# Designing a minibinder against a CENP-V/GFA domain

The site on this CENP-V/GFA domain-containing protein from Alphaproteobacteria poses a problem of mixed chemistry. Its strands and loops present backbone groups and charged side chains among a few hydrophobic ones, so a binder has to cover the nonpolar patches while replacing the hydrogen bonds that the polar groups make with water.

Target sequence: MAARWTGGCLCGSCRYEFAGDPPHSGYCHCDMCKKATGGPFAVLVQARMDDLAWTAGTPKSYRSSPIATRGFCGKCGTPLYLQYDGDELIRVTVGSLDRPEKINPAGHYGVESRLKWADCGRGLPEEETQERF

Starting binder, 89 residues: GSSYGPRFASKENAIEYMLQTERNFEEYVREVRRKMANGEADDGSSREAYEELFRATREMMQARFAKMVEKNGVTDEEIERERRRRERQ

Here is the predicted structure of the unmutated complex.
Amino acid sequence: MAARWTGGCLCGSCRYEFAGDPPHSGYCHCDMCKKATGGPFAVLVQARMDDLAWTAGTPKSYRSSPIATRGFCGKCGTPLYLQYDGDELIRVTVGSLDRPEKINPAGHYGVESRLKWADCGRGLPEEETQERF
Amino acid sequence: GSSYGPRFASKENAIEYMLQTERNFEEYVREVRRKMANGEADDGSSREAYEELFRATREMMQARFAKMVEKNGVTDEEIERERRRRERQ
């Protein structure tokens, strides 16, 4: 049976699933991805648009450039996807996946905008999350 | 060209997404036109280049909507009815 990947926003009002082999993923260091997700880079996970279903809710979206749309949860703001016009793929944010530890990023995109400190921090103090539910 | 479209949990959700996408695109077009008319910063593209891009993008968007209609069991009449309802608000 084909693997199922599921995900959604923080508040749960937007949910998705897609089927397939382990999806291709990669780092994106471009300025738009950093602004859209609020991180020092994004990790984006490719799904075929035809294999994707929104199983709860409907994301809100906006055009982020002449050729791209980005989606997010209209209730909690979680960034959910990036989509280029005419592309068979949709790119979901790694943070919106239910099992993000299962991906294996294959490379880097937008390296001309990479923050040099984004690969640092080895040897710095480490702590677990203090906020628990 | 190929077109691609996701499934939604209901036809109402699919219609909502399609109409939102259409509205967001037209808002983006209006804003670009406003910036160019006011001489505000742009990426160096000409007005003619932008207008051709808008035309091509609108075509791709309509092709994607046709795929969503097929996959989600929505009729053109249902979409147009909801579009008119929103225009009255």

The binder meets the target with an N-terminal loop and two helices. All structures and binding outcomes here are computational predictions, and none has been measured. Each design is made from the baseline, the best design up to that point, and compared with it. Mutations are always in the binder.

1. N13D and Q20D replace two amides on helix 1 with acids. N13 has a backbone hydrogen bond with target T58, while Q20 bonds to the backbone of target P59 and S61 and lies against K60. Predicted binding is weaker, and the pair is dropped. D20 and binder E16 form salt bridges with target K60, but D13 only grazes the target, and binder Y17 loses its packing against target P59 and Y81. The new charge pairs apparently do not repay those losses.

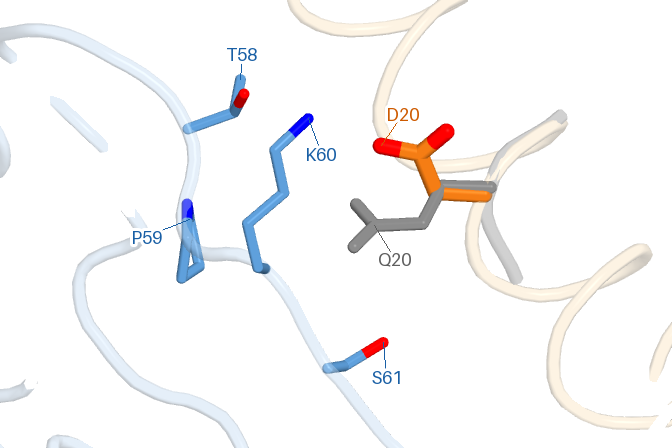
Q20D near target P59, K60 and S61, with the old side chain gray, the new one orange and target residues blue. Each close-up shows one of several predicted models, with close polar atoms joined by dashes; the text counts only contacts that most of the models share.

2. R55E and R64F remove two arginines from helix 2. R55 has no lasting contact with the target, and R64 rests on target M49. The pair is predicted to be beneficial and enters the baseline. E55 makes no steady contact either, while F64 takes over the packing on M49. A phenyl ring may suit methionine better than a charged group does, but the shift in net charge could also matter.

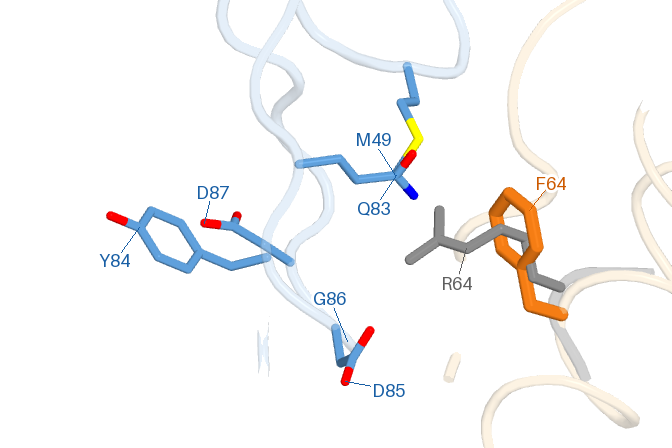
R64F with target M49, Q83, Y84 and D85.

3. Q20D comes alone, replacing the glutamine that reaches the backbone of target P59 and S61. The predicted effect is neutral, and Q20 stays. The aspartate trades those hydrogen bonds for a salt bridge with target K60, seemingly an even exchange. This points to N13D, alone or in combination, as the liability in design 1, although the baselines differ.

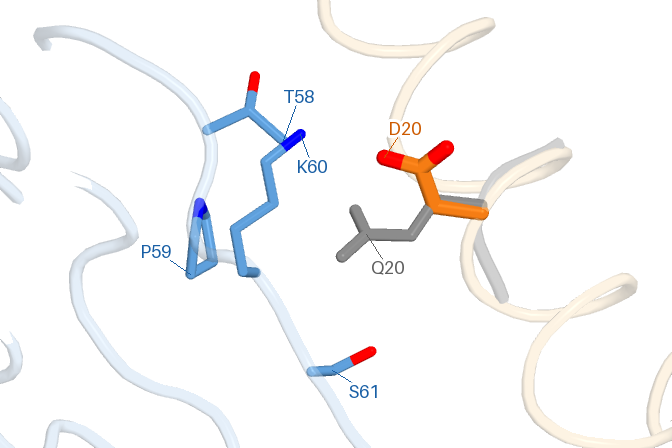
Q20D beside target T58, P59, K60 and S61.

4. M61R puts a charge on helix 2, where the methionine has no steady partner on the target. Predicted affinity rises, and R61 is carried forward. The arginine sits near target R63, a like charge. Elsewhere, binder Y4 gains packing on target M49, D87 and E88, while binder F64 leaves M49. The benefit may be indirect, since the arginine's own contacts do not explain it.

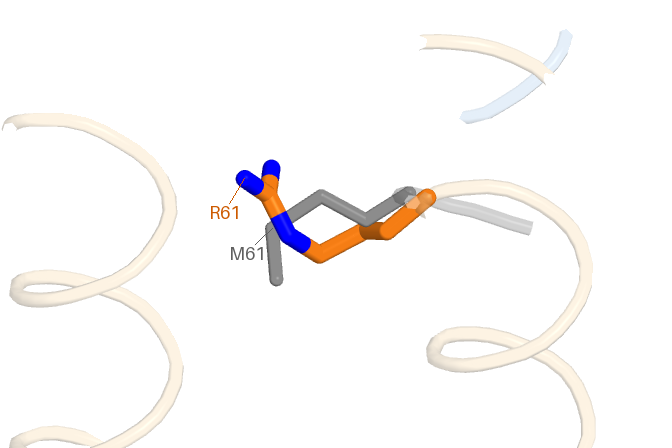
M61R, with no target residue close enough to be drawn.

5. Y17I exchanges an aromatic residue on helix 1 for a branched aliphatic one. The tyrosine lies against target T58, P59 and Y81 and hydrogen bonds to Y81. This is a far poorer predicted binder, and Y17 stays. The variant cannot be placed reliably on the target. Isoleucine has neither the flat ring nor the hydroxyl, so it probably gives up packing and hydrogen bonding together.

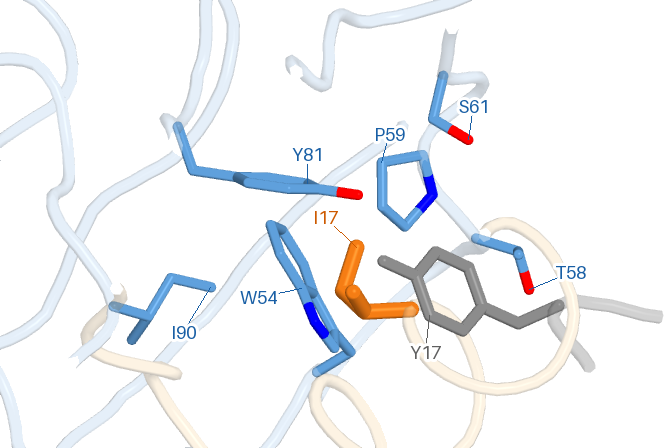
Y17I laid onto the earlier design's pose, with target W54, T58, P59 and Y81.

6. A9P and N13D alter the loop and the nearby part of helix 1. A9 pairs backbone to backbone with target W54, and in this baseline N13 only brushes target G57 and T58. The predicted effect is strongly negative, so neither is kept. P9 packs against target W54, T55 and A56 without the backbone bond, D13 hydrogen bonds to T58, and binder E16 and Y17 lose some packing. Proline's lack of an amide hydrogen is a plausible cause, though N13D may share the blame.

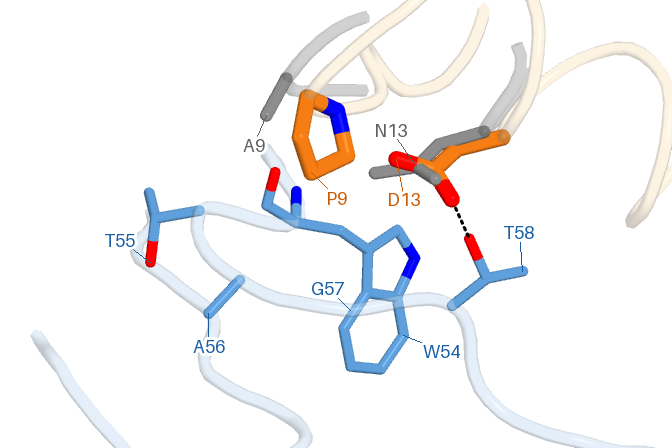
A9P and N13D along target residues W54 to T58.

7. A9G is paired with N24W on helix 1. A9 supplies the main-chain bond to target W54, and N24 hydrogen bonds to the backbone and side chain of target S61. Predicted affinity falls sharply, and the baseline stands. No trustworthy arrangement of the complex emerges. Glycine may loosen the loop, or tryptophan may be too bulky for a small polar site, and this design cannot separate the two.

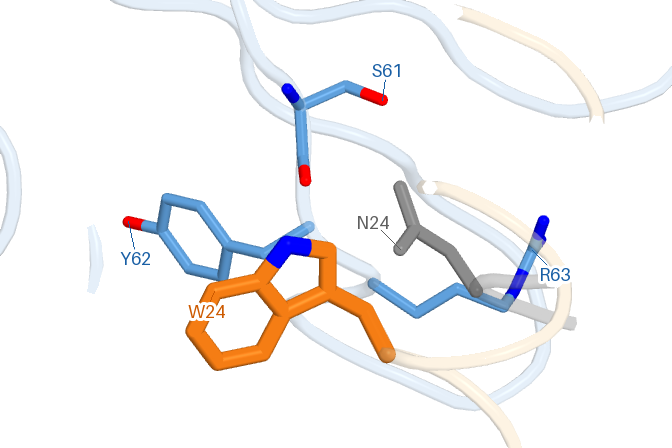
N24W with target S61, Y62 and R63.

8. T57S removes a methyl group from a helix 2 residue in marginal contact with target R63, P66 and D85. Predicted binding is essentially unchanged, so T57 remains. The serine hydrogen bonds to D85 and the backbone of P66, and binder M60 reaches target G86, but binder L53 loses target I67. The new bonds may do little more than replace bonds to water.

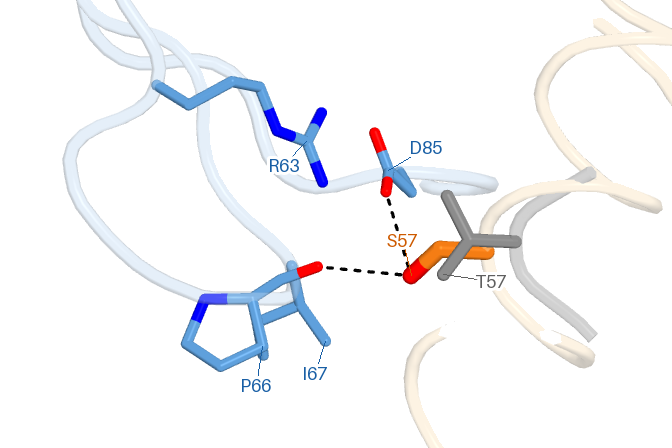
T57S among target R63, P66, I67 and D85.

9. K71H shortens a helix 2 side chain that hydrogen bonds to the backbone of target D50. The mutation is predicted to be neutral and is not adopted. Histidine rests against D50 without that bond, which suggests that the lysine's bond is worth little more than simple contact.

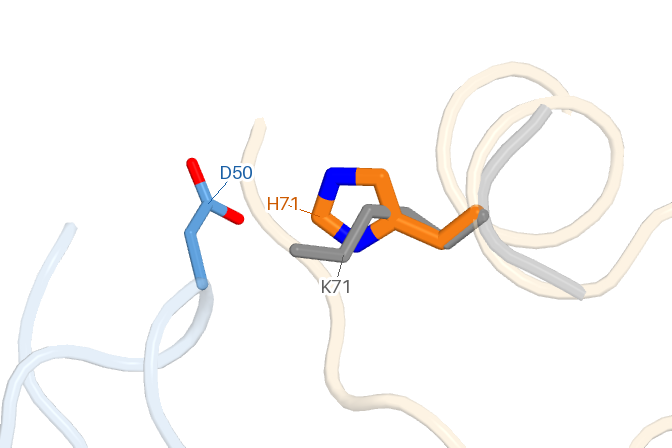
K71H next to target D50.

10. G5A and M60A place alanines in the loop and helix 2. G5 makes a backbone hydrogen bond with target D50, and M60 lies against target D85. Predicted binding is stronger, and this becomes the baseline. Both contacts survive. Binder F54 now packs on target P66 and binder T57 on target I67 and D85, although binder L53 loses I67. Binder R61 also eases away from target R63. A smaller residue 60 may let the helix settle, and A5 may stiffen the loop, but neither effect is isolated.

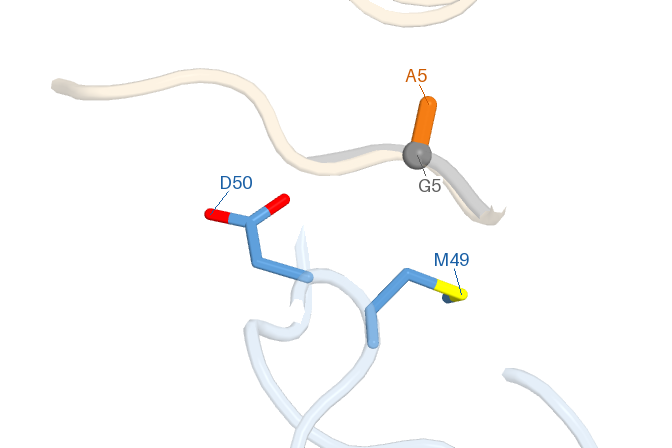
G5A beside target M49 and D50.

11. N24E and A60I enlarge one residue on each helix. N24 hydrogen bonds to target S61, and A60 touches target D85. Predicted affinity holds about level, and the baseline is retained. E24 lies against target S61 and Y62 without the hydrogen bonds, I60 still meets D85, and the packing just gained by binder F54 and T57 disappears. Those contacts seem dispensable here, unless the two mutations offset each other.

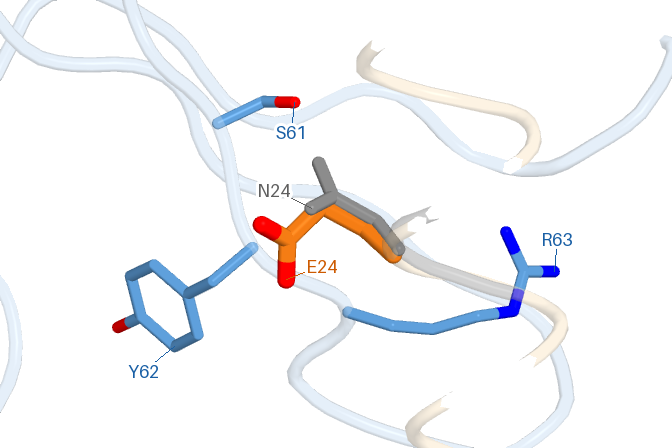
N24E near target S61, Y62 and R63.

12. Y4M and Y17W replace two tyrosines. Y4, in the loop, covers target M49, D50, D87 and E88, while Y17 sits on target T58, P59 and Y81. The combination is predicted to be deleterious and is discarded. M4 retains only D50. W17 keeps T58 and still hydrogen bonds to Y81 but loses P59, and binder P6 comes off target W54. The larger ring may fit less well, though the loop's reduced packing could also be responsible.

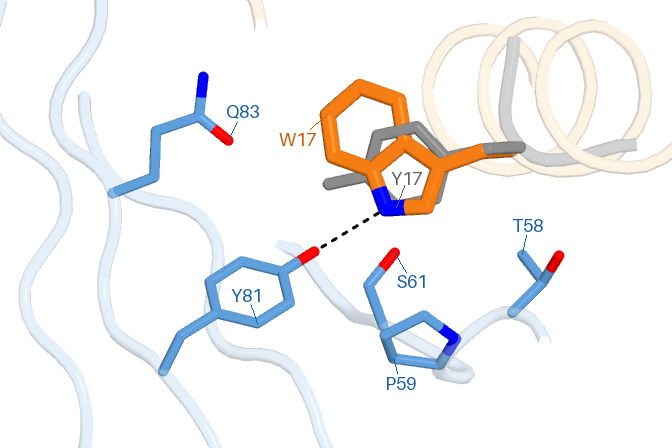
Y17W with target T58, P59, Y81 and Q83.

13. R7W changes a loop residue that makes main-chain hydrogen bonds with target L52 and W54 and leans on A53. Predicted binding is much weaker, so R7 stays. There is no reliable model of the bound variant to inspect. Tryptophan can in principle make the same backbone bonds, so its bulk or the loss of charge presumably disfavors the pairing.

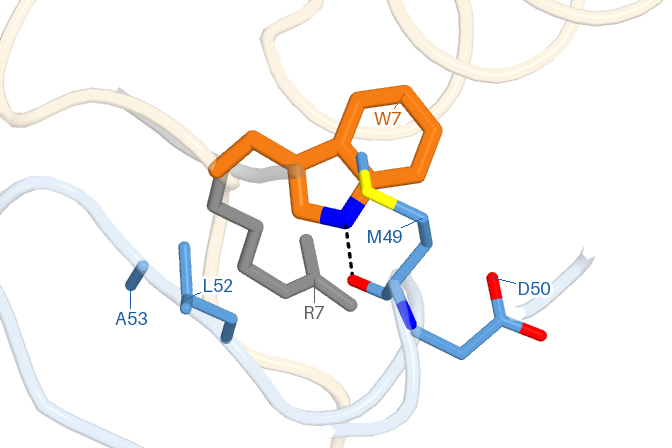
R7W with target M49, D50, L52 and A53.

14. T57Y introduces a ring where threonine now packs against target I67 and D85. The result is a poorer predicted binder, and T57 is kept. The tyrosine contacts target R63 and D85, while binder Y17, F25 and F54 lose their packing on target Y81, R63 and P66, respectively. Since serine was tolerated earlier, size is the likely problem, with the ring disturbing how both helices sit.

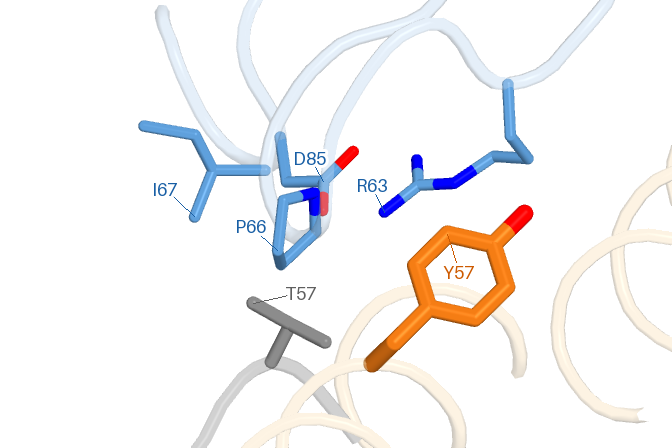
T57Y among target R63, P66, I67 and D85.

15. Y17H and N24Q both lie on helix 1, where Y17 packs and hydrogen bonds at target Y81 and N24 bonds to target S61. Predicted affinity falls, and neither is carried forward. H17 makes only glancing contact with target T58 and Y81, and Q24 rests on target S61 and Y62 without hydrogen bonding. Glutamate at 24 behaved similarly in a neutral design, which makes the smaller ring at 17 the likelier cause.

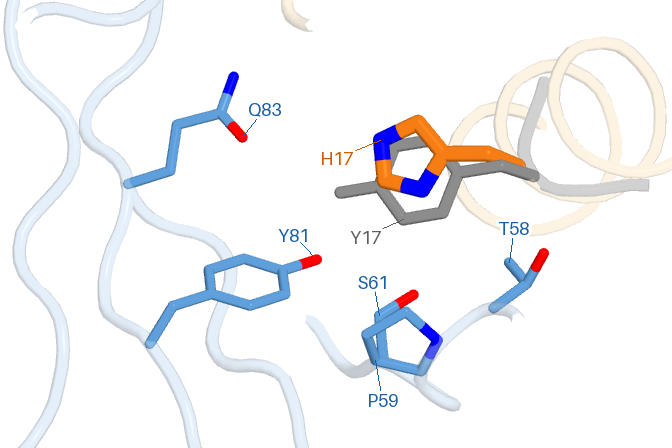
Y17H near target T58, P59 and Y81.

16. Y4F removes a hydroxyl, and R61M restores the original methionine. Y4 touches target M49, D50, D87 and E88, whereas R61 only skims target R63 and D85. The pair is predicted to be strongly deleterious and is set aside. F4 keeps the same partners and M61 has no steady one, but the binder shifts, losing Q20's hydrogen bond to target S61 and helix 2 contacts with target P66 and I67. Design 4 suggests that losing R61 matters, though a role for the hydroxyl is not excluded.

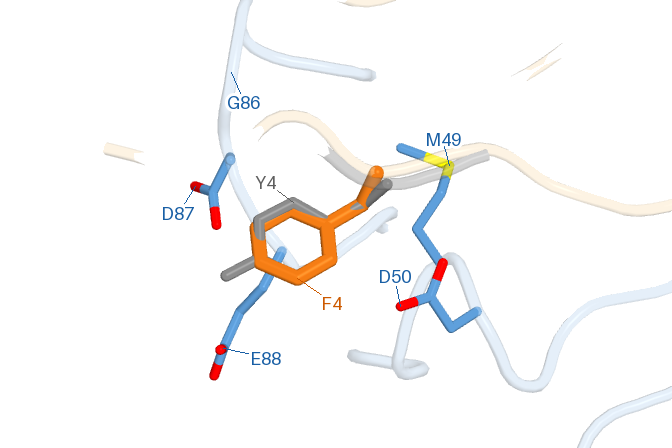
Y4F with target M49, D50, D87 and E88.

17. Y4V puts a small branched residue in place of the ring spanning target M49, D50, D87 and E88. The predicted effect is neutral, and Y4 remains. Valine keeps all of these except D87. Neither ring nor hydroxyl therefore seems essential, which shifts suspicion toward Y17W in design 12 and R61M in design 16.

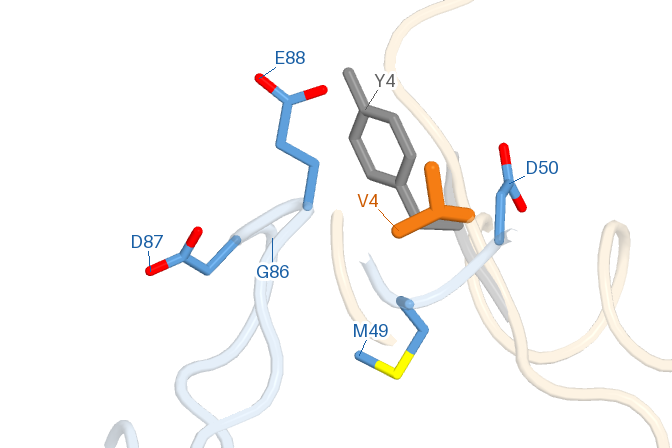
Y4V beside target M49, D50, D87 and E88.

18. A5M lengthens a loop side chain, and F25D puts an acid on helix 1. A5 has a backbone hydrogen bond with target D50, and F25 lies against target R63. Predicted binding is far weaker, and the baseline stands. D25 forms a salt bridge with R63, but M5 loses the backbone bond and hardly meets the target. Despite a few new contacts elsewhere, binder E16 leaves target T58 and binder Q20 loses a bond to target S61. Crowding in the loop, loss of the aromatic face, or both may outweigh the charge pair.

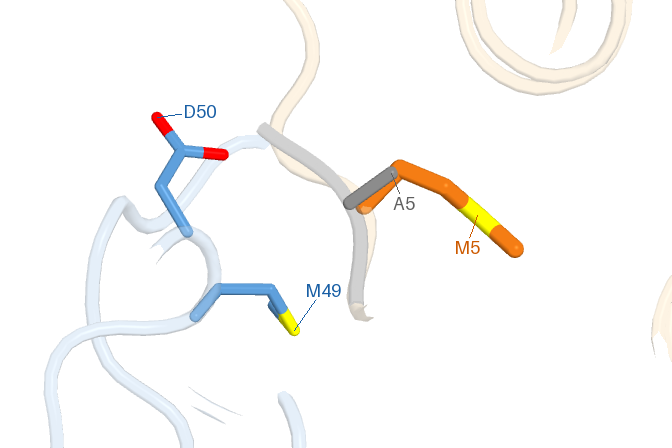
A5M near target M49 and D50.

The best design overall is design 10, a far better predicted binder than the start, with a confidently modelled interface. It carries G5A, R55E, M60A, M61R and R64F.

Final sequence: GSSYAPRFASKENAIEYMLQTERNFEEYVREVRRKMANGEADDGSSREAYEELFEATREARQAFFAKMVEKNGVTDEEIERERRRRERQ

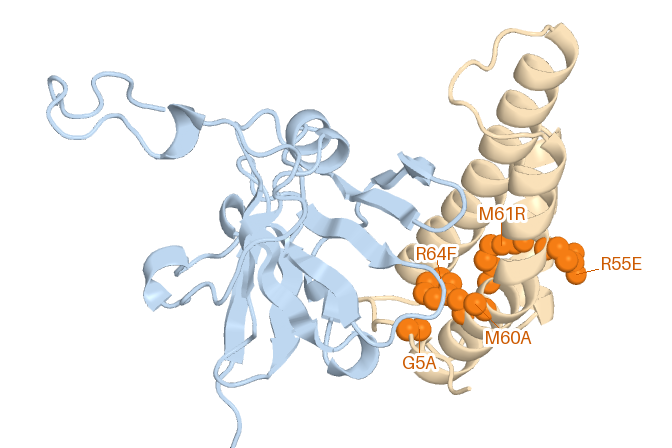
The final complex, with the target pale blue, the binder pale orange and side chains that differ from the start as orange spheres.

The predictions favor a binder whose loop, from position 5 to 9, makes backbone hydrogen bonds with target D50, L52 and W54, with binder P6 and F8 packed on the target's tryptophan. They favor a small residue at 5, arginine over tryptophan at 7, and alanine at 9, although changes at 5 and 9 were seen only in pairs. On helix 1, the clearest preference is for tyrosine at 17, which both packs against target T58, P59 and Y81 and hydrogen bonds to Y81. More tentatively, asparagine suits position 13 and phenylalanine suits 25.

On helix 2, the models prefer a small residue at 57, facing target P66, I67 and D85, and arginine over methionine at 61, for reasons the contacts leave unclear. E55, A60 and F64 belong to favorable pairs, while positions 4, 20, 24 and 71 each tolerate at least one substitution. The changes to avoid are bulk at 7 or 57, replacement of Y17, and anything likely to disrupt the loop's backbone pairing. A new salt bridge is not enough on its own, since no design that adds one to target K60 or R63 improves predicted binding.